# A nanobody against a bacterial peptidyl-prolyl isomerase

A strand cysteine, keeping company with aromatic and aliphatic side chains, is the landmark of this site on a bacterial peptidyl-prolyl cis-trans isomerase. Every structure and binding verdict here comes from prediction, and none from measurement.

Target: MSRQKLPSGLKIKDTQVGTGAVAERGKLVTIHYRCWQNKGESCGNSHETGQPYSFILGRRQAIAGLEYGVEGMKIGGIRQIVVSPHLAYGKNKVAGLPANAALRFEIELLNIQSPDPHQIPTTK

Starting nanobody: QVQLQESGGGLVQAGGSLTLSCAVSGLTFSNYDFGWFRQAPGKEREFVAAINSSGDSTYYTDSVKGRFTISRDNAKNTVFLQMNSLKPEDTAVYYCAAVKSFPFLDYESPDAYDYWGQGTQVTVSS

Folding the sequences together gives this model.
């Protein structure tokens, strides 16, 4: 898939553009997030837990909608995304989410690091 | 040093049962999600089942639903896969895998997991 083309079913709106480094594939990104379903039910809020979340962008660690939604953000940026079910869990019921759940996020990109070499799969 | 060691594989007749175990060391077990994957000769590794860190959510590929049960015992640092009503198409090397618990994990993706065992062979004869 071209890096210039968003997948079908992902909508993005930057509410604040950051000024720091750009989130790119292969980097360890750290975010705060708020999540809710289309009818407003919360699916998590890292600000309330105080625990930001980190994952390696482009590795398929997180659901596709979240990975595509973070790519291209700059540190300090805040982005809203709407993720259709096929970029989330599709027909699968995941704890707290019904089958075919569409998800909305507000994402704040906190940091970008090179991943620890031990976190990168070497079995290829 | 993180280690995952599968055991419990073997040869079983169709309709039989096996319990796989995955002994885990070198990590804080309660902070991790676990998955079972399998790979038949000449095929890609495929998702079988996953369990979250609290143990209250489990996920299965369609072909094993109702026959396989994933579980975890935090006191023993062990993940289990109970396999009932085994079929010849279940024949594969079974791997356990671990990743630090993350909301919105793509639990079916092998690339989501950081640590892997060496695998245990399951062979189901007709």
């Amino acid at each position: 898939m071209s890096r210039q083309k968003l997948p079908s079913g992902l909508k993005i709106k930057d509410t604040q553009v950051g000024t720091g480094a750009v989130a790119e594939r292969g980097k360890l990104v750290t975010i705060h997030y708020r999540c809710w379903q289309n009818k407003g039910e919360s699916c998590g809020n890292s600000h309330e837990t105080g625990q930001p979340y980190s994952f390696i962008l482009g590795r398929r660690q997180a659901i596709a909608g979240l990975e595509y939604g973070v790519e291209g953000m700059k540190i300090g940026g805040i982005r809203q995304i709407v993720v259709s079910p096929h970029l989330a869990y599709g027909k699968n019921k995941v704890a707290g989410l019904p089958a075919n759940a569409a998800l909305r996020f507000e994402i704040e990109l906190l940091n970008i690091q090179s991943p620890d070499p031990h976190q990168i799969p070497t079995t290829k | 040093q993180v280690q995952l060691q599968e055991s419990g594989g073997g040869l079983v007749q169709a309709g039989g049962s096996l319990t796989l175990s995955c002994a885990v060391s070198g990590l804080t077990f309660s902070n991790y999600d676990f998955g079972w994957f399998r790979q038949a000769p000449g095929k890609e590794r495929e998702f079988v089942a996953a369990i979250n860190s609290s143990g209250d959510s489990t996920y299965y590929t369609d072909s094993v639903k109702g026959r396989f049960t994933i579980s975890r015992d935090n006191a023993k640092n062990t993940v289990f896969l109970q396999m009932n009503s085994l079929k010849p198409e279940d024949t594969a090397v079974y791997y356990c895998a671990a990743v630090k618990s993350f909301p919105f994990l793509d639990y079916e993706s092998p690339d989501a997991y950081d640590y892997w065992g060496q695998g245990t062979q399951v062979t189901v004869s007709s």

Numbering runs sequentially along each chain, without an antibody scheme. The cysteine is the target's C35, and the binder's CDR3 reaches it with F104, which also touches target Y33, I63, L66 and F105. Nearby lie the target's R59–I63 loop and its Y89–G96 stretch. Each variant is built on, and compared with, the best design so far, called the template.

## CDR3 and the loops around the pocket

For F102V with A112Y, both in CDR3, the predicted verdict is much worse binding. No reliable pose emerges. Binder F102 lies against target Y53, F55 and A62, a surface valine may be too short to cover, while tyrosine may crowd target Q61 where alanine fits. Either could be responsible.

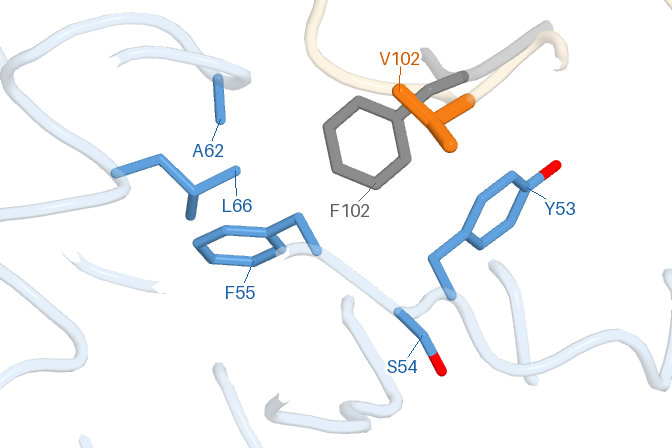
F102V overlaid on the template pose near target Y53, F55 and A62, with the old side chain gray, the new one orange and target residues blue. Throughout, dashed lines are the polar contacts of just the one model drawn; a bond that most other predictions lack is treated as absent in the text.

With S57N in CDR2 and V99I and L105I in CDR3, predicted binding improves. Serine only grazes target A95, whereas the longer asparagine rests on it and hydrogen-bonds to the G96 backbone. Binder I99 still just brushes target Q61, and I105 keeps the backbone hydrogen bond to target Y89. Binder Y107 shifts from target Y89 to V94, and D106 and A112 add contacts with target A62 and Q61. The credit cannot be divided, and all three substitutions enter the template.

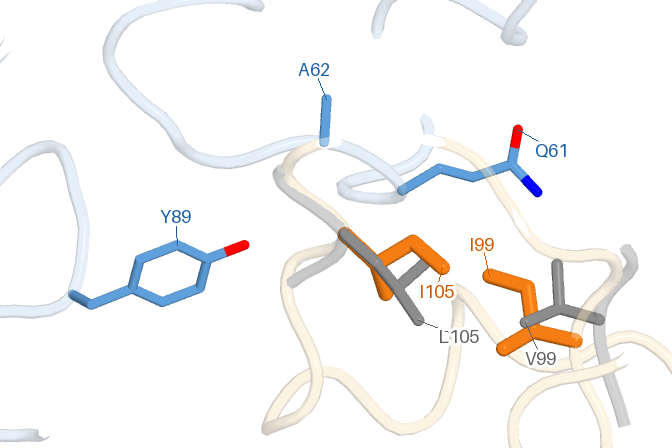
L105I and V99I beside target Q61, A62 and Y89.

The CDR3 pair P110N and A112G is a computed improvement on the template. Position 110 has no stable target contact before or after. Glycine gives up alanine's packing on target Q61, keeps the backbone hydrogen bond to it and adds one to the R59 backbone, while binder I99 settles against Q61. Losing a methyl group and a proline ring may let the loop lie closer. Both are carried forward.

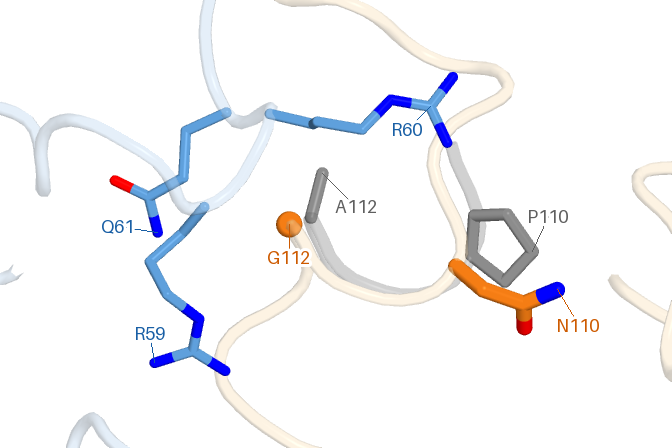
A112G and P110N with target R59, R60 and Q61.

## CDR2 and the aromatic rim

In silico, the affinity of the N57F, Y59I and P103F variant falls far below the template's. In CDR2, F57 trades what is by now a light touch on target A95 and G96 for packing on K93 and V94, and I59 still meets target N92 but lacks tyrosine's hydrogen bond. In CDR3, proline touches target Y33 and Y53, whereas phenylalanine keeps only Y33. Proline's compact ring may both fit this rim and brace the loop.

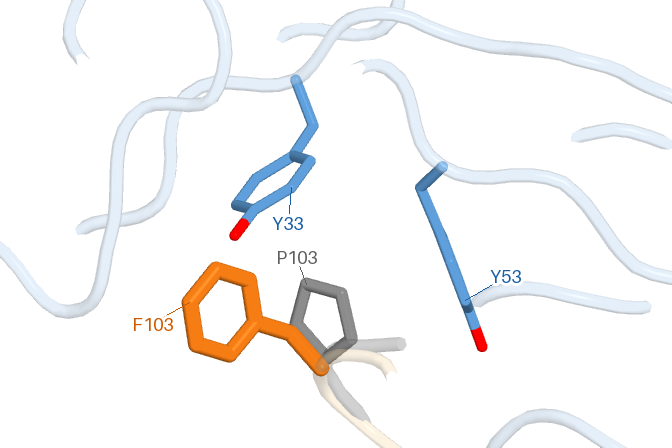
P103F beside target Y33 and Y53.

## The arginine loop and the pocket floor

S109K with G112T in CDR3 draws a predicted verdict of much weaker binding. Lysine retains serine's hydrogen bond to the target R60 backbone but loses the packing there, and brings positive charge toward an arginine pair. Threonine touches target Q61 but forfeits glycine's bond to the R59 backbone, and binder F104 slips off target L103. Added bulk may be displacing the loop.

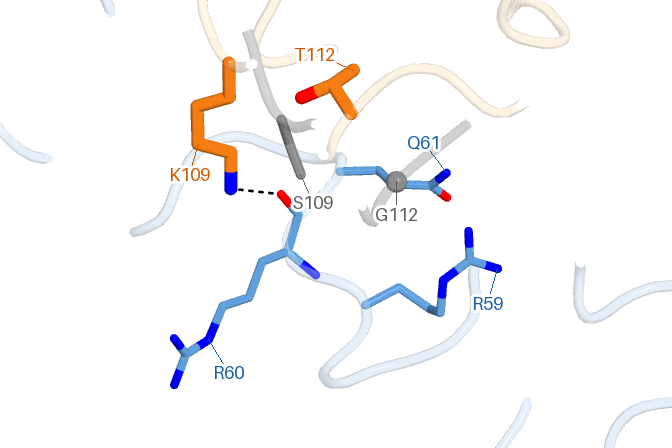
G112T and S109K along target R59, R60 and Q61.

With F104M, I105N and D106E, modelled binding weakens sharply. The complex cannot be placed with confidence. In the template, these consecutive CDR3 residues hydrogen-bond through their backbones to target I63, Y89 and Q61 respectively, and F104 fills the hydrophobic pocket. Flexible methionine may be a poor stand-in for a flat ring, though its neighbours change too.

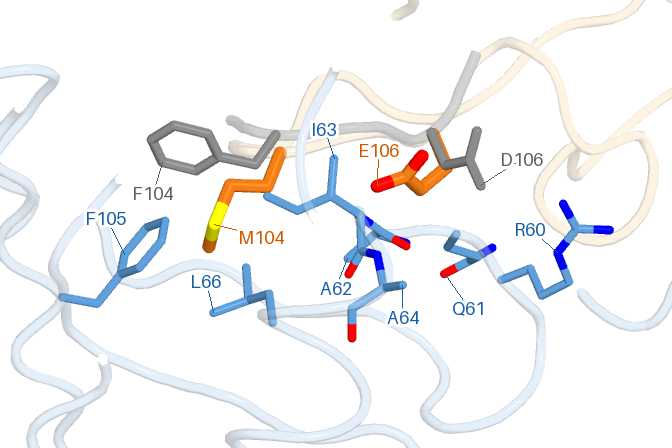
F104M and D106E overlaid on the template pose, with target R60, Q61, I63, L66 and F105.

I105V with D106N in CDR3 is a predicted step back from the template. Both backbone hydrogen bonds, to target Y89 and Q61, survive. Contacts even appear, between binder N106 and target A62, N57 and target V94, and Y107 and target Y89, so packing does not explain the decline. Removing a negative charge near target R60, aspartate's salt-bridge partner in the starting design, could contribute.

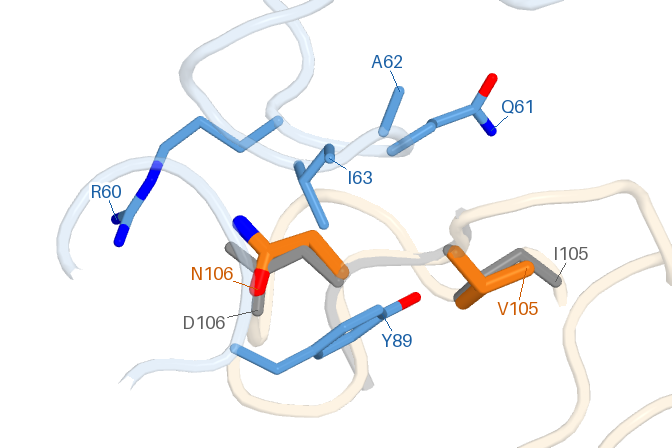
D106N and I105V near target R60, Q61, A62 and Y89.

The computed affinity of the variant carrying N57M in CDR2 and F104I in CDR3 drops steeply. It has no dependable pose. Binder N57 only skims target A95 and G96 in this template, whereas F104 is deeply engaged, so suspicion falls on the shorter, branched isoleucine failing to fill the pocket. The pairing leaves that unproven.

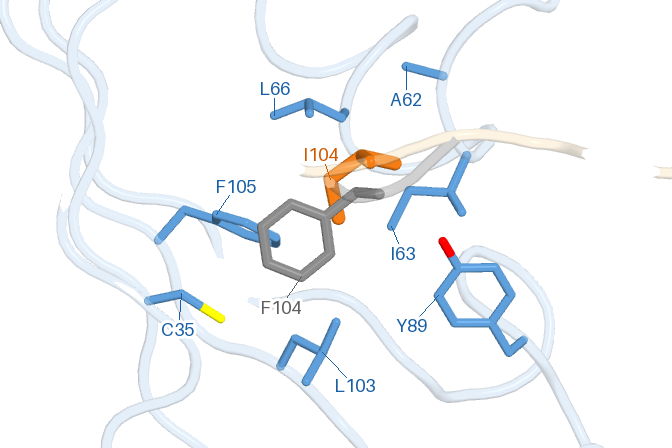
F104I overlaid on the template pose among target C35, I63, L66, L103 and F105.

For S109W and Y113H in CDR3, the prediction is far poorer binding. Tryptophan lies against target R60 but loses serine's hydrogen bond to its backbone. Histidine just reaches target P121, where tyrosine has no consistent partner. As with lysine, a large residue at 109 keeps only part of what serine does, suggesting that a small polar group suits this spot.

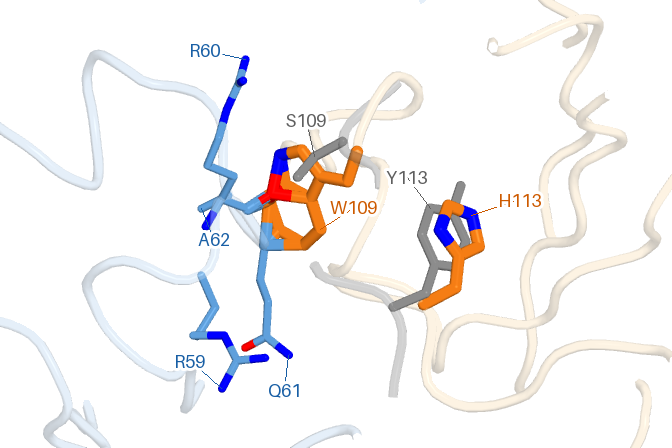
S109W and Y113H with target R59, R60 and Q61.

## The N92 and Q61 flanks

With N31R in CDR1 and Y59L in CDR2, predicted binding strengthens. Neither residue at 31 makes lasting contact with the target. Leucine surrenders tyrosine's hydrogen bond to target N92 but packs on both N92 and V94, a plausible match of aliphatic side chains. That hydrogen bond therefore seems dispensable, although an indirect effect of R31 remains possible. Both substitutions join the template.

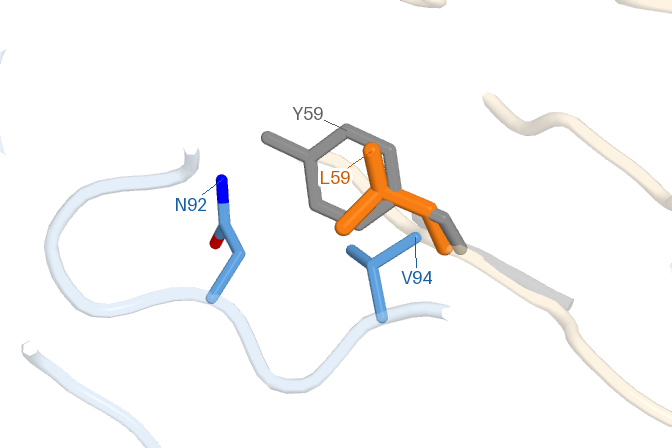
Y59L beside target N92 and V94.

I99E with Y113I in CDR3 is a large predicted regression. The model finds no convincing arrangement. In the template, binder I99 leans on target Q61 and the Y113 backbone hydrogen-bonds to target R59. A charge at 99 might be costly to bury, and a branched residue at 113 might distort the loop's base.

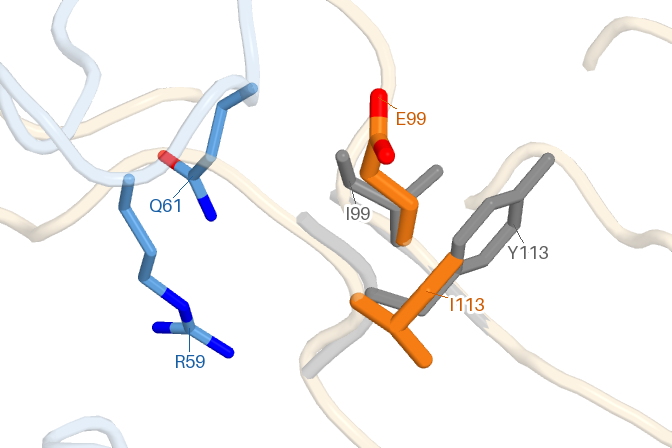
I99E and Y113I overlaid on the template pose near target R59 and Q61.

In silico, the variant with L59Y in CDR2 and I105V in CDR3 loses a great deal of affinity. The restored tyrosine touches target V94 but not N92, where leucine reaches both. Valine keeps the backbone hydrogen bond to target Y89, so any cost of trimming isoleucine is not evident from its contacts.

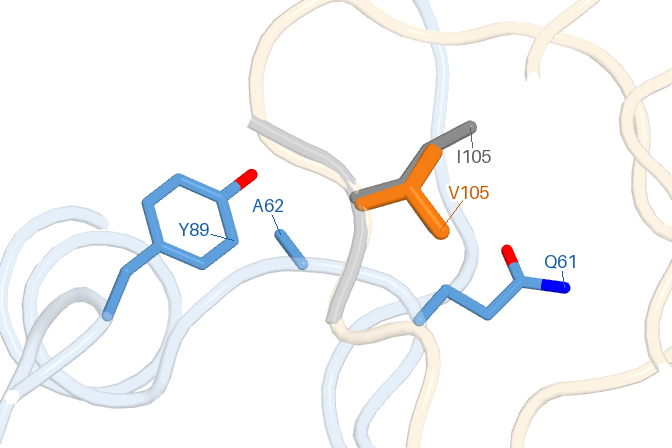
I105V with target Q61, A62 and Y89.

## The Y53–F55 face and the pocket

The modelled verdict on F102Y with I105V, both in CDR3, is much worse binding. Tyrosine keeps phenylalanine's contacts with target Y53, F55 and Q61 but loses A62, perhaps because its hydroxyl shifts the ring. Valine again preserves the bond to target Y89. Every variant with V105 declines in the predictions, which casts doubt on it, although it never appears alone.

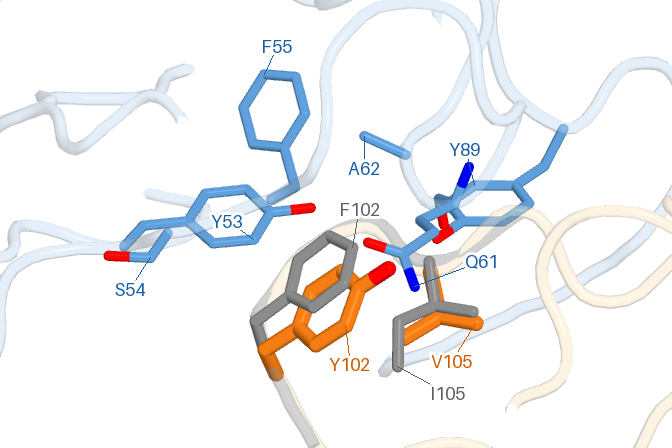
F102Y and I105V with target Y53, F55, Q61, A62 and Y89.

With P103V and F104L at the CDR3 tip, predicted binding weakens greatly. Valine holds target Y33 but loses Y53. Leucine retains target C35, I63 and F105, along with the backbone bond to I63, but no longer reaches Y33, L66 or L103. Binder F102 moves onto target Y33 and L66 and leaves F55 and Q61, as though sliding toward an underfilled pocket.

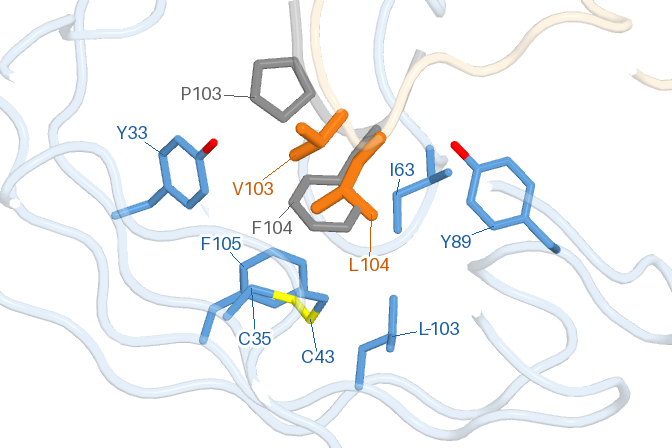
F104L and P103V among target Y33, C35, I63, L103 and F105.

F102L with Y113W in CDR3 ranks below the template in predicted binding. Leucine keeps only target Y53, giving up F55, Q61 and A62, which suggests that it covers this face less well than a phenyl ring. Tryptophan preserves the backbone hydrogen bond to target R59, while binder E108 loses its bond to target N92.

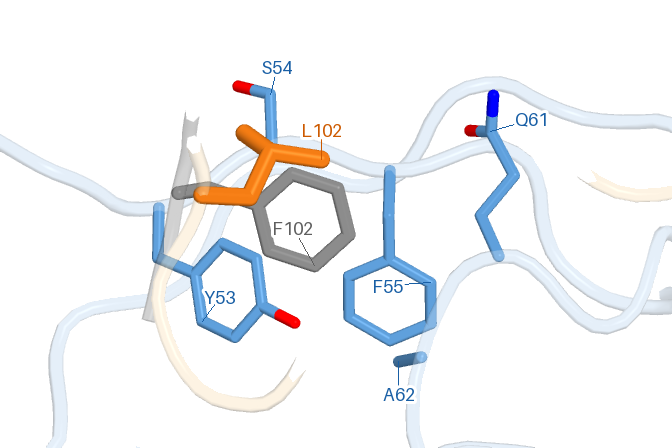
F102L beside target Y53, F55, Q61 and A62.

## What the target asks of a binder

The best design carries N31R, S57N, Y59L, V99I, L105I, P110N and A112G. Its interface is confidently modelled, and its predicted binding is far better than that of the starting nanobody.

Final nanobody: QVQLQESGGGLVQAGGSLTLSCAVSGLTFSRYDFGWFRQAPGKEREFVAAINSSGDNTLYTDSVKGRFTISRDNAKNTVFLQMNSLKPEDTAVYYCAAIKSFPFIDYESNDGYDYWGQGTQVTVSS

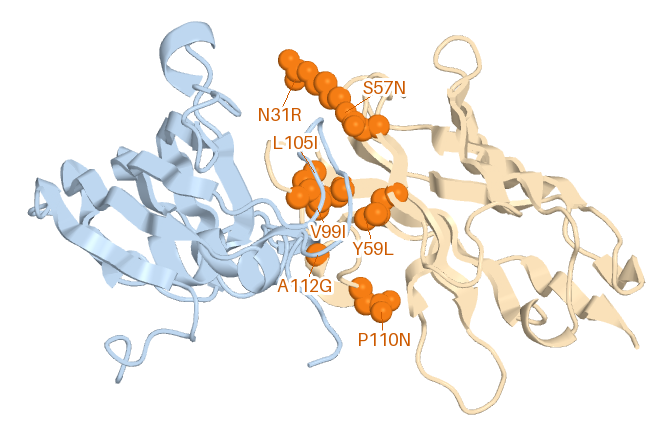
The final complex, with the target pale blue, the binder pale orange and side chains that differ from the start as orange spheres.

The predictions favor a binder whose CDR3 tip puts F104 in the pocket around target C35, P103 against target Y33 and Y53, and F102 across target Y53, F55 and A62. Behind the tip, they favor I105 and D106, whose backbones bond to target Y89 and Q61.

Along the target's R59–Q61 segment, the preferred binder has small residues at 109 and 112, serine and glycine, with hydrophobic I99 against Q61 and tyrosine retained at 113. On the other flank, binder N57 meets target A95, L59 covers target N92 and V94, and E108 hydrogen-bonds to N92. Binder D62, D111 and D114 form modelled salt bridges with target K91, K124 and R59, though none of those aspartates is varied.

The predictions argue against replacing either phenylalanine or the proline between them, shortening I105 to valine, adding bulk at 57, 109 or 112, and placing a charge at 99. Because substitutions always come in groups, these preferences are inferences, firmest where several variants agree.